Side-chain replacements in a nanobody against a DUF2218 protein

The nanobody covers a surface of helices and adjoining loops on a DUF2218 domain-containing protein from Actinopolyspora, where valines and phenylalanines lie among histidines and charged residues. All structures and outcomes here are computed, not measured.

Target sequence: MLTSQAEVATERPQRYLAQLCKHFAHKADSEHDEEKGHVEFDVGRCDMHAEDRTLLLRARAEDREGIERVKQVVGTHLERFGARDELAVQWTDAEGS

Starting nanobody: QVQLVESGGGLVQAGGSLRLSCAASRSISSFYYMGWYRQAPGKQRELVADIFSDGFTYYADSVKGRFTIARDNAKNTAYLQMNSLKPEDTAVYYCNAGNIFGKGKSLWGQGTQVTVSS

This is the structural model for those sequences.
Amino acid sequence: MLTSQAEVATERPQRYLAQLCKHFAHKADSEHDEEKGHVEFDVGRCDMHAEDRTLLLRARAEDREGIERVKQVVGTHLERFGARDELAVQWTDAEGS
Amino acid sequence: QVQLVESGGGLVQAGGSLRLSCAASRSISSFYYMGWYRQAPGKQRELVADIFSDGFTYYADSVKGRFTIARDNAKNTAYLQMNSLKPEDTAVYYCNAGNIFGKGKSLWGQGTQVTVSS
């Protein structure tokens, strides 16, 4: 299981968490509340946590292709949703993965 | 068996333009993503641009403002318009397409050479 995470600075972590989960809910298993959420793709999963001024993202997949796809799909969509807030997603891969 | 077929590569002077195309060889379900990678000799393959079925796009910083990706979802075809080409853009360009909502492997084209002379 490969993992990667991103800490996204924002004043609106709950808003973006909900927006991400709702965007993918029509095609993927996705649930959320005000503090936590996830999207389950067939190639992998992204978990999300809204904290004070931070949206935490954790991508997980069984292989390199899957992890890179989860990172790219989630990261691109979040940056586009948050373009006016200048959101930036920088992924940190788990050591040894 | 489905294959991706690239076209549009070639030799061009710096400042010139090229348009790459990538199409599936047979009709299949729509891909969720289609995109372009490139690899210069001795370098790692890098993502250049992606386009998703919902219309969102990604561009590497090195090509922003110069390259434009588009897709025709009905034809499963992606296009990469490359303007203001630089010698640093010289590489083999590979089309990649796949899905994240199903258990298919992604597909790769065989690559098309783009050479930008000064």
């Amino acid at each position: 299981m490969l993992t990667s995470q991103a800490e996204v600075a924002t004043e609106r972590p709950q808003r973006y968490l909900a927006q991400l989960c709702k965007h993918f809910a029509h095609k993927a298993d996705s649930e959320h509340d005000e503090e936590k959420g996830h999207v389950e793709f067939d190639v992998g999963r992204c978990d999300m946590h809204a904290e004070d001024r931070t949206l935490l993202l954790r991508a997980r997949a069984e292989d390199r292709e899957g992890i890179e796809r989860v990172k790219q799909v989630v990261g691109t969509h979040l940056e586009r949703f948050g373009a006016r807030d200048e959101l930036a997603v920088q992924w940190t891969d788990a050591e040894g993965s | 068996q489905v294959q991706l077929v690239e076209s549009g590569g070639g030799l061009v002077q710096a400042g010139g333009s090229l348009r790459l195309s990538c199409a599936a060889s047979r009709s299949i379900s729509s891909f969720y993503y289609m995109g372009w990678y490139r690899q210069a000799p001795g370098k790692q393959r890098e993502l250049v641009a992606d386009i998703f079925s919902d219309g969102f796009t990604y561009y590497a910083d090195s090509v922003k403002g110069r390259f434009t990706i588009a897709r025709d979802n009905a034809k499963n075809t992606a296009y990469l318009q490359m303007n203001s080409l630089k010698p640093e853009d010289t590489a083999v360009y590979y089309c990649n397409a796949g899905n994240i909502f199903g258990k298919g492997k992604s597909l790769w084209g065989q690559g098309t050479q783009v050479t930008v002379s000064s």

Numbering is sequential along each chain, with no antibody scheme. Each mutant is compared with the parent sequence, the best design so far, and every replacement is in the binder.

Together, Y32D in CDR1 and D54L in CDR2 greatly decrease predicted affinity. In the parent, Y32 rests on target V73, and D54 hydrogen-bonds to target H23 and H77. The mutant has no reliable pose, perhaps because it puts charge beside a valine and removes the histidines' polar partner.

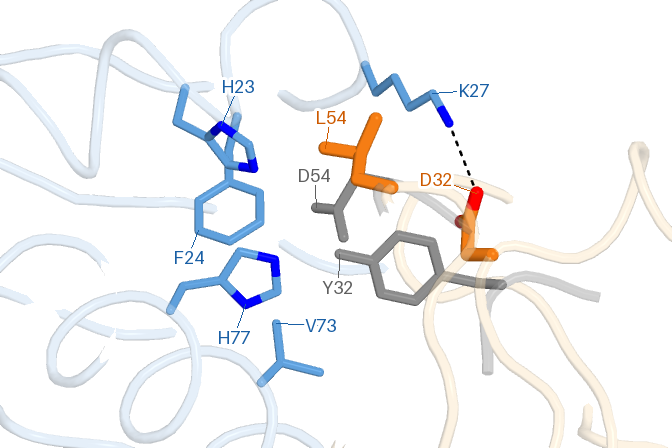
Y32D and D54L near target H23, V73 and H77, with old side chains gray, new ones orange and target residues blue. Dashes in these pictures mark polar contacts in a single prediction; only those that persist from model to model count as bonds in the text.

The Y32R, D50T mutant is predicted to be a far weaker binder. It again puts charge beside target V73, and gives up the salt bridge from D50 in CDR2 to target R69. With no dependable pose, the two effects cannot be separated.

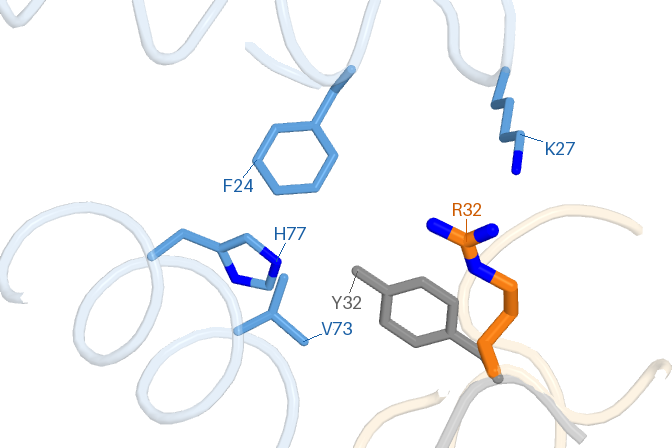
Y32R with target F24, K27, V73 and H77.

Predicted binding strength for I100V, in CDR3, seems level with the parent's. Valine keeps isoleucine's contacts with target F41, V43 and V73 and its backbone hydrogen bond to D42, so the extra carbon appears dispensable. The parent stays.

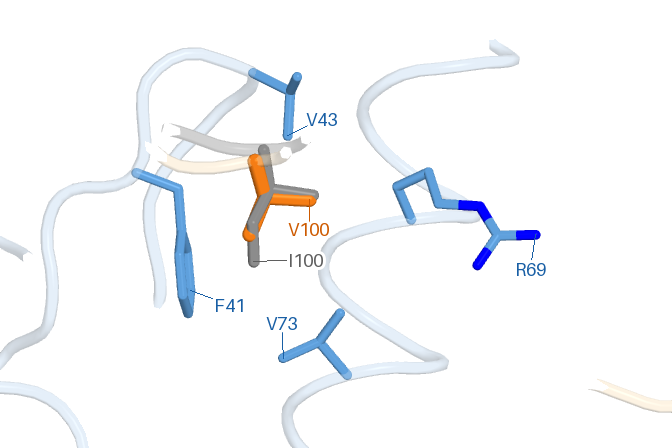
I100V among target F41, V43, R69 and V73.

The D54N replacement decreases predicted affinity. Asparagine still hydrogen-bonds to target H77 but no longer to H23, and binder G102 loses its backbone bond to target D42. A carboxylate, which accepts hydrogen bonds at both oxygens, probably bridges the histidines better than an amide.

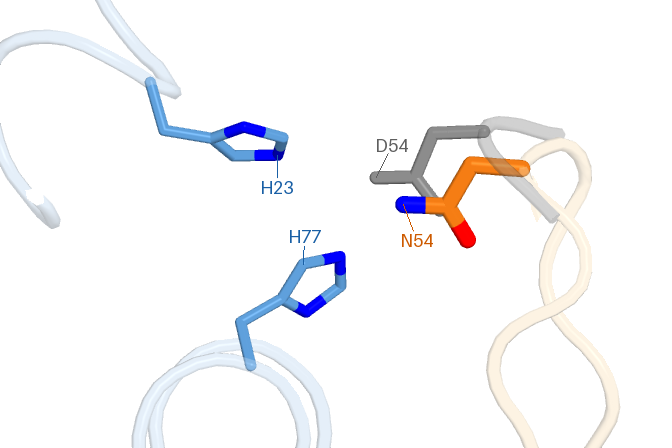
D54N beside target H23 and H77.

The F52L mutant is expected to bind far more weakly. In CDR2, F52 lies across target V73, T76 and H77, whereas leucine yields no trustworthy pose. This helical face seems to need a broad ring, beyond mere hydrophobicity.

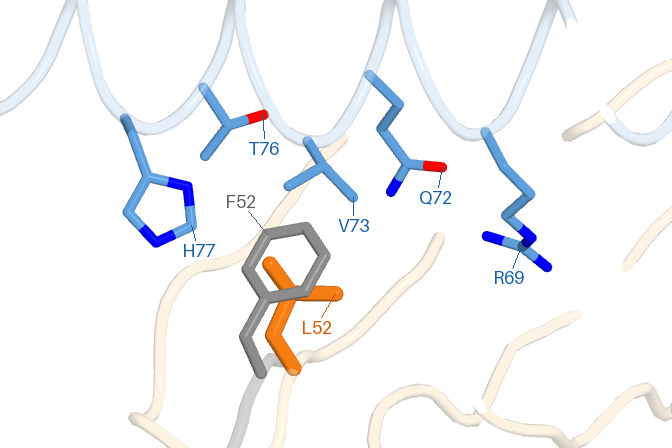
F52L with target Q72, V73, T76 and H77.

Modelled binding strength is lower with F56Y and Y58V in CDR2 plus F101L in CDR3. Y56 keeps target H77 and R80 but loses F81, and V58 touches T76 in place of Q72. L101 retains K27 without reaching A28 or F41. The pose also shifts, pulling binder F52 off target V73 and T76, so no one replacement can be blamed.

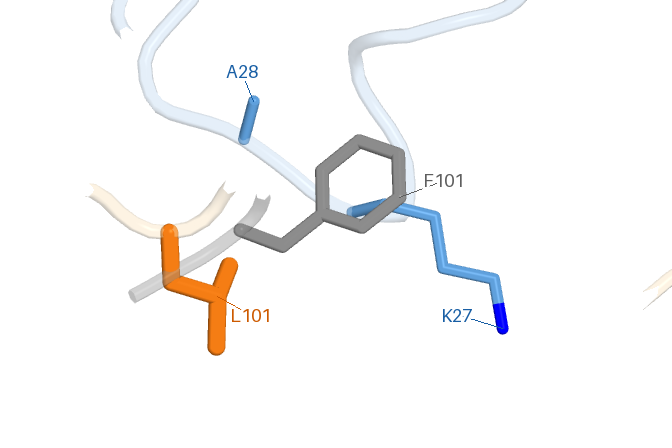
F101L near target K27 and A28, with the old binder superimposed on the new pose.

On its own, Y32D decreases computed affinity. Aspartate leaves target V73 and only grazes K27, while binder I100 loses target V43. A short, charged side chain is probably poor cover for valine. The drop is smaller than with Y32D and D54L together, suggesting that D54L adds its own cost.

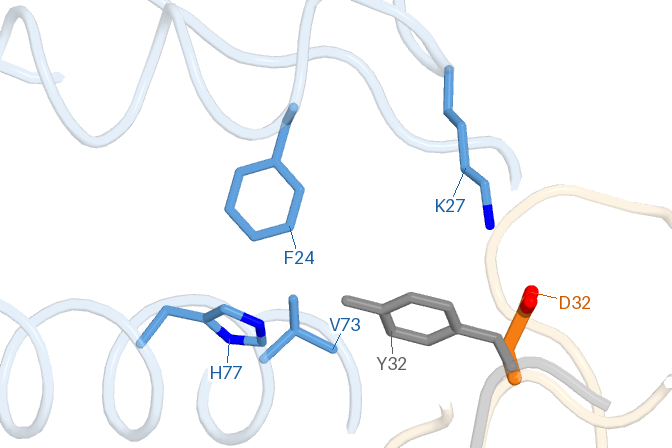
Y32D with target F24, K27, V73 and H77.

The S106R mutant is predicted to be a much weaker binder. In CDR3, serine hydrogen-bonds to target E65, and arginine forms a salt bridge with the same residue. These contacts do not explain the loss, but they show that an added charge pair need not help.

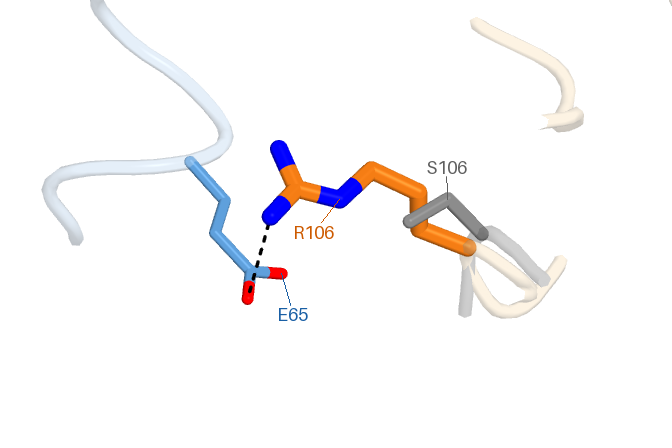
S106R beside target E65.

Predicted binding strength for G102Y, in CDR3, is higher than for the parent. Glycine's backbone bond to target D42 disappears and tyrosine merely brushes that residue, but binder I100 gains contact with target R69 and V70. The benefit may be indirect, with a less flexible loop seating I100 more snugly. This mutant becomes the parent sequence.

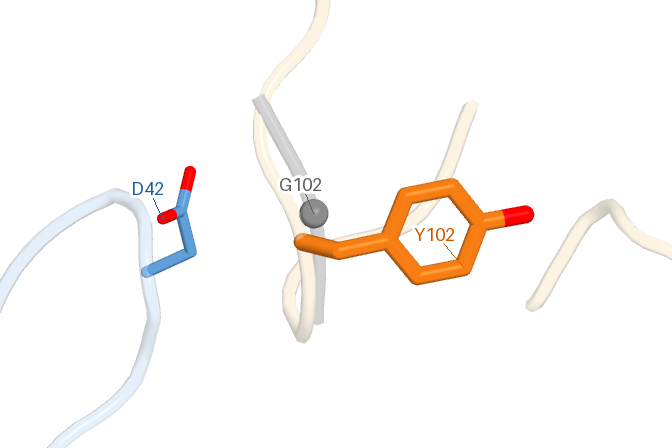
G102Y beside target D42.

Combining Y33F in CDR1 with F56M and I100V increases predicted affinity. F33 lies against target R69 as tyrosine did, and flexible M56 covers H77, R80 and F81 as phenylalanine did. V100 loses V70 but keeps its other partners. Such similar contacts leave the gain unexplained, and all three replacements pass into the parent together.

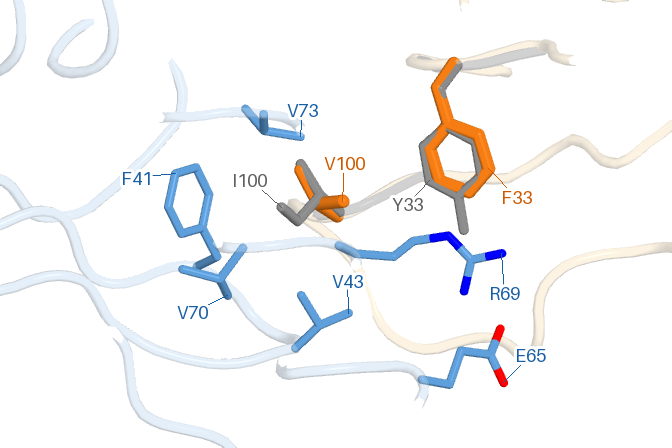
I100V and Y33F with target F41, V43, R69, V70 and V73.

The F52M, D54S mutant is modelled as a far weaker binder and has no reliable pose. Methionine removes the ring from target V73, T76 and H77, and serine may be too short to span H23 and H77. Either could matter, given the earlier mutants at these positions.

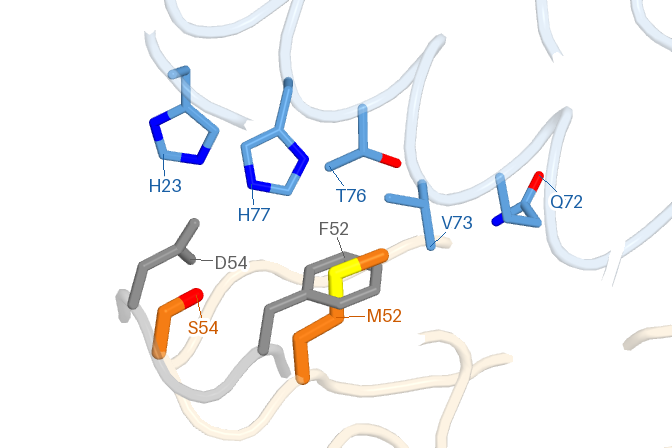
F52M and D54S with target H23, V73, T76 and H77.

Expected binding strength with F101P and S106D falls far below the parent's, and no convincing pose emerges. F101 by now contacts target F24 as well as K27, A28 and F41. Proline would shrink that coverage and constrain the loop, while aspartate could repel target E65.

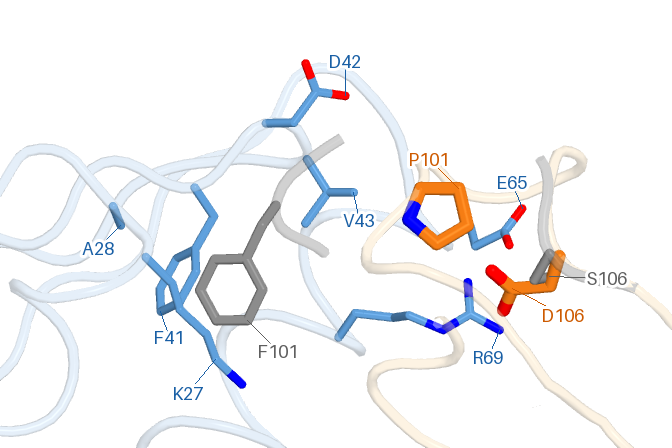
F101P and S106D near target K27, A28, F41 and E65, with the mutant superimposed on the earlier pose.

D50N, paired with K103G in CDR3, increases computed affinity. In this parent, D50 no longer pairs with target R69 and only skims Q72. Asparagine hydrogen-bonds to Q72, as now does framework residue Y37, while binder Y58 leaves it. G103 gives up lysine's backbone bond to target D42. The new bonds may outweigh the losses, though neither replacement is tested alone. Both join the parent sequence.

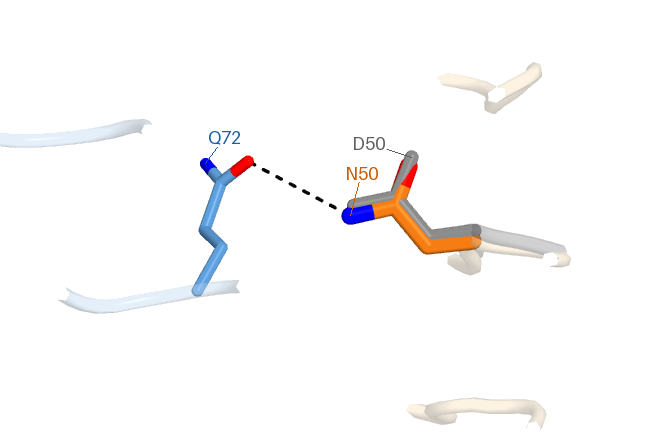
D50N beside target Q72.

The mutant carrying F33I, M56F and T57A is predicted to bind far more weakly. I33 still meets target R69, but F56 touches T76 and R80 while missing H77 and F81. In CDR2, A57 loses threonine's faint contact with T76 and R80, and D54 rests less closely against target H23. Phenylalanine reached H77 and F81 in the starting design, so its fit probably depends on its neighbors.

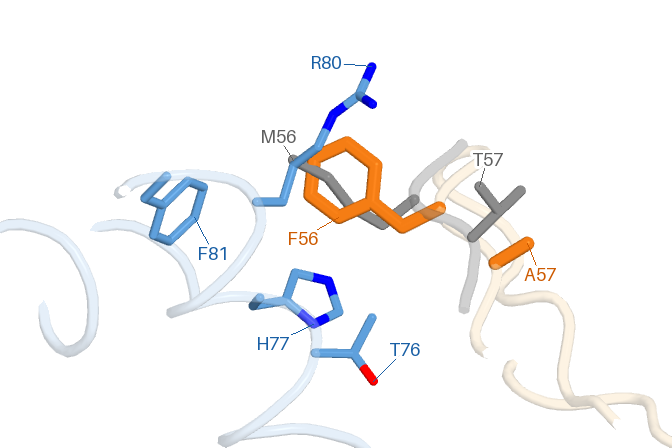
M56F and T57A with target T76, H77, R80 and F81.

Modelled binding strength is far lower with F33L plus the CDR3 replacements N99I and G104N. The parent's F33 lies against target R69, whereas N99 and G104 scarcely reach V43 and D42. No dependable pose results, so a lost ring cannot be distinguished from a disturbed loop.

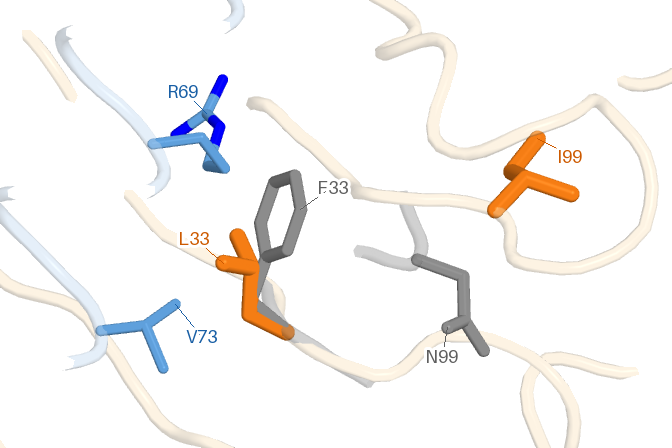
F33L and N99I near target R69 and V73, with the mutant superimposed on the earlier pose.

Together, F33I, F52L and T57I sharply decrease predicted affinity. I33 keeps target R69, but L52 only grazes H77 and I57 makes no lasting contact. Binder D54 also loses its bond to target H23 and its close fit against both histidines. This echoes F52L alone, although the other replacements may contribute.

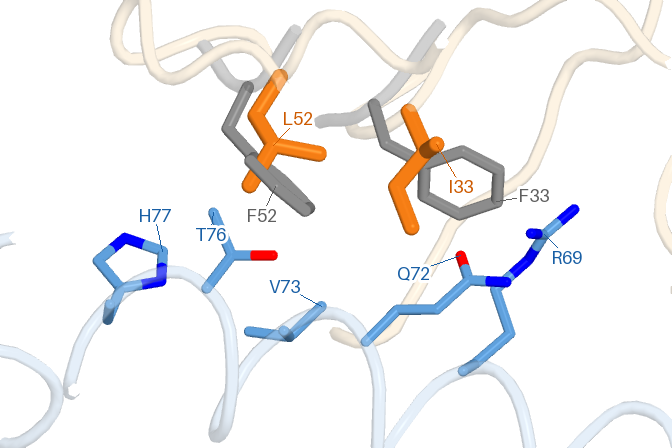
F52L and F33I with target R69, V73, T76 and H77.

The best design overall carries Y33F, D50N, F56M, I100V, G102Y and K103G. It is predicted to bind far better than the starting nanobody, with a confidently modelled interface.

Final nanobody: QVQLVESGGGLVQAGGSLRLSCAASRSISSFYFMGWYRQAPGKQRELVANIFSDGMTYYADSVKGRFTIARDNAKNTAYLQMNSLKPEDTAVYYCNAGNVFYGGKSLWGQGTQVTVSS

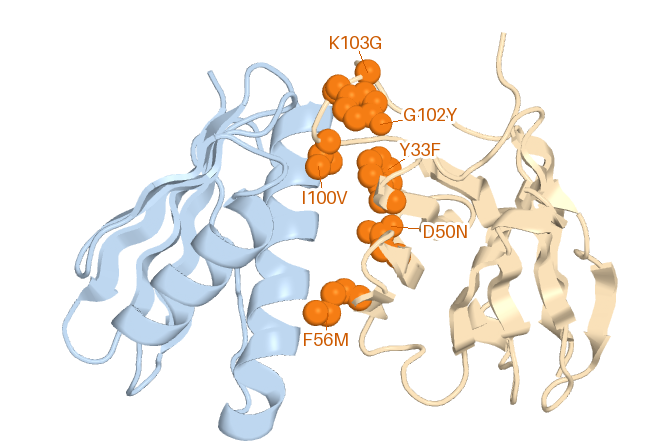
The final complex, with the target pale blue, the binder pale orange and side chains that differ from the start as orange spheres.

Against this target, the predictions favor aromatic side chains at binder positions 32 and 52 over target V73, with an aspartate at 54 bridging target H23 and H77. In CDR3, they favor valine or isoleucine at 100 against target F41, V43 and V73, tyrosine over glycine at 102, and a small serine at 106 beside target E65.

On the less direct evidence of combined replacements, they also favor a ring at binder position 33 against target R69, asparagine at 50 for target Q72, methionine at 56 along target H77, R80 and F81, and phenylalanine at 101 across target F24, K27, A28 and F41. They argue against charged side chains at 32 or 106, aliphatic substitutes for F52, and neutral substitutes for D54.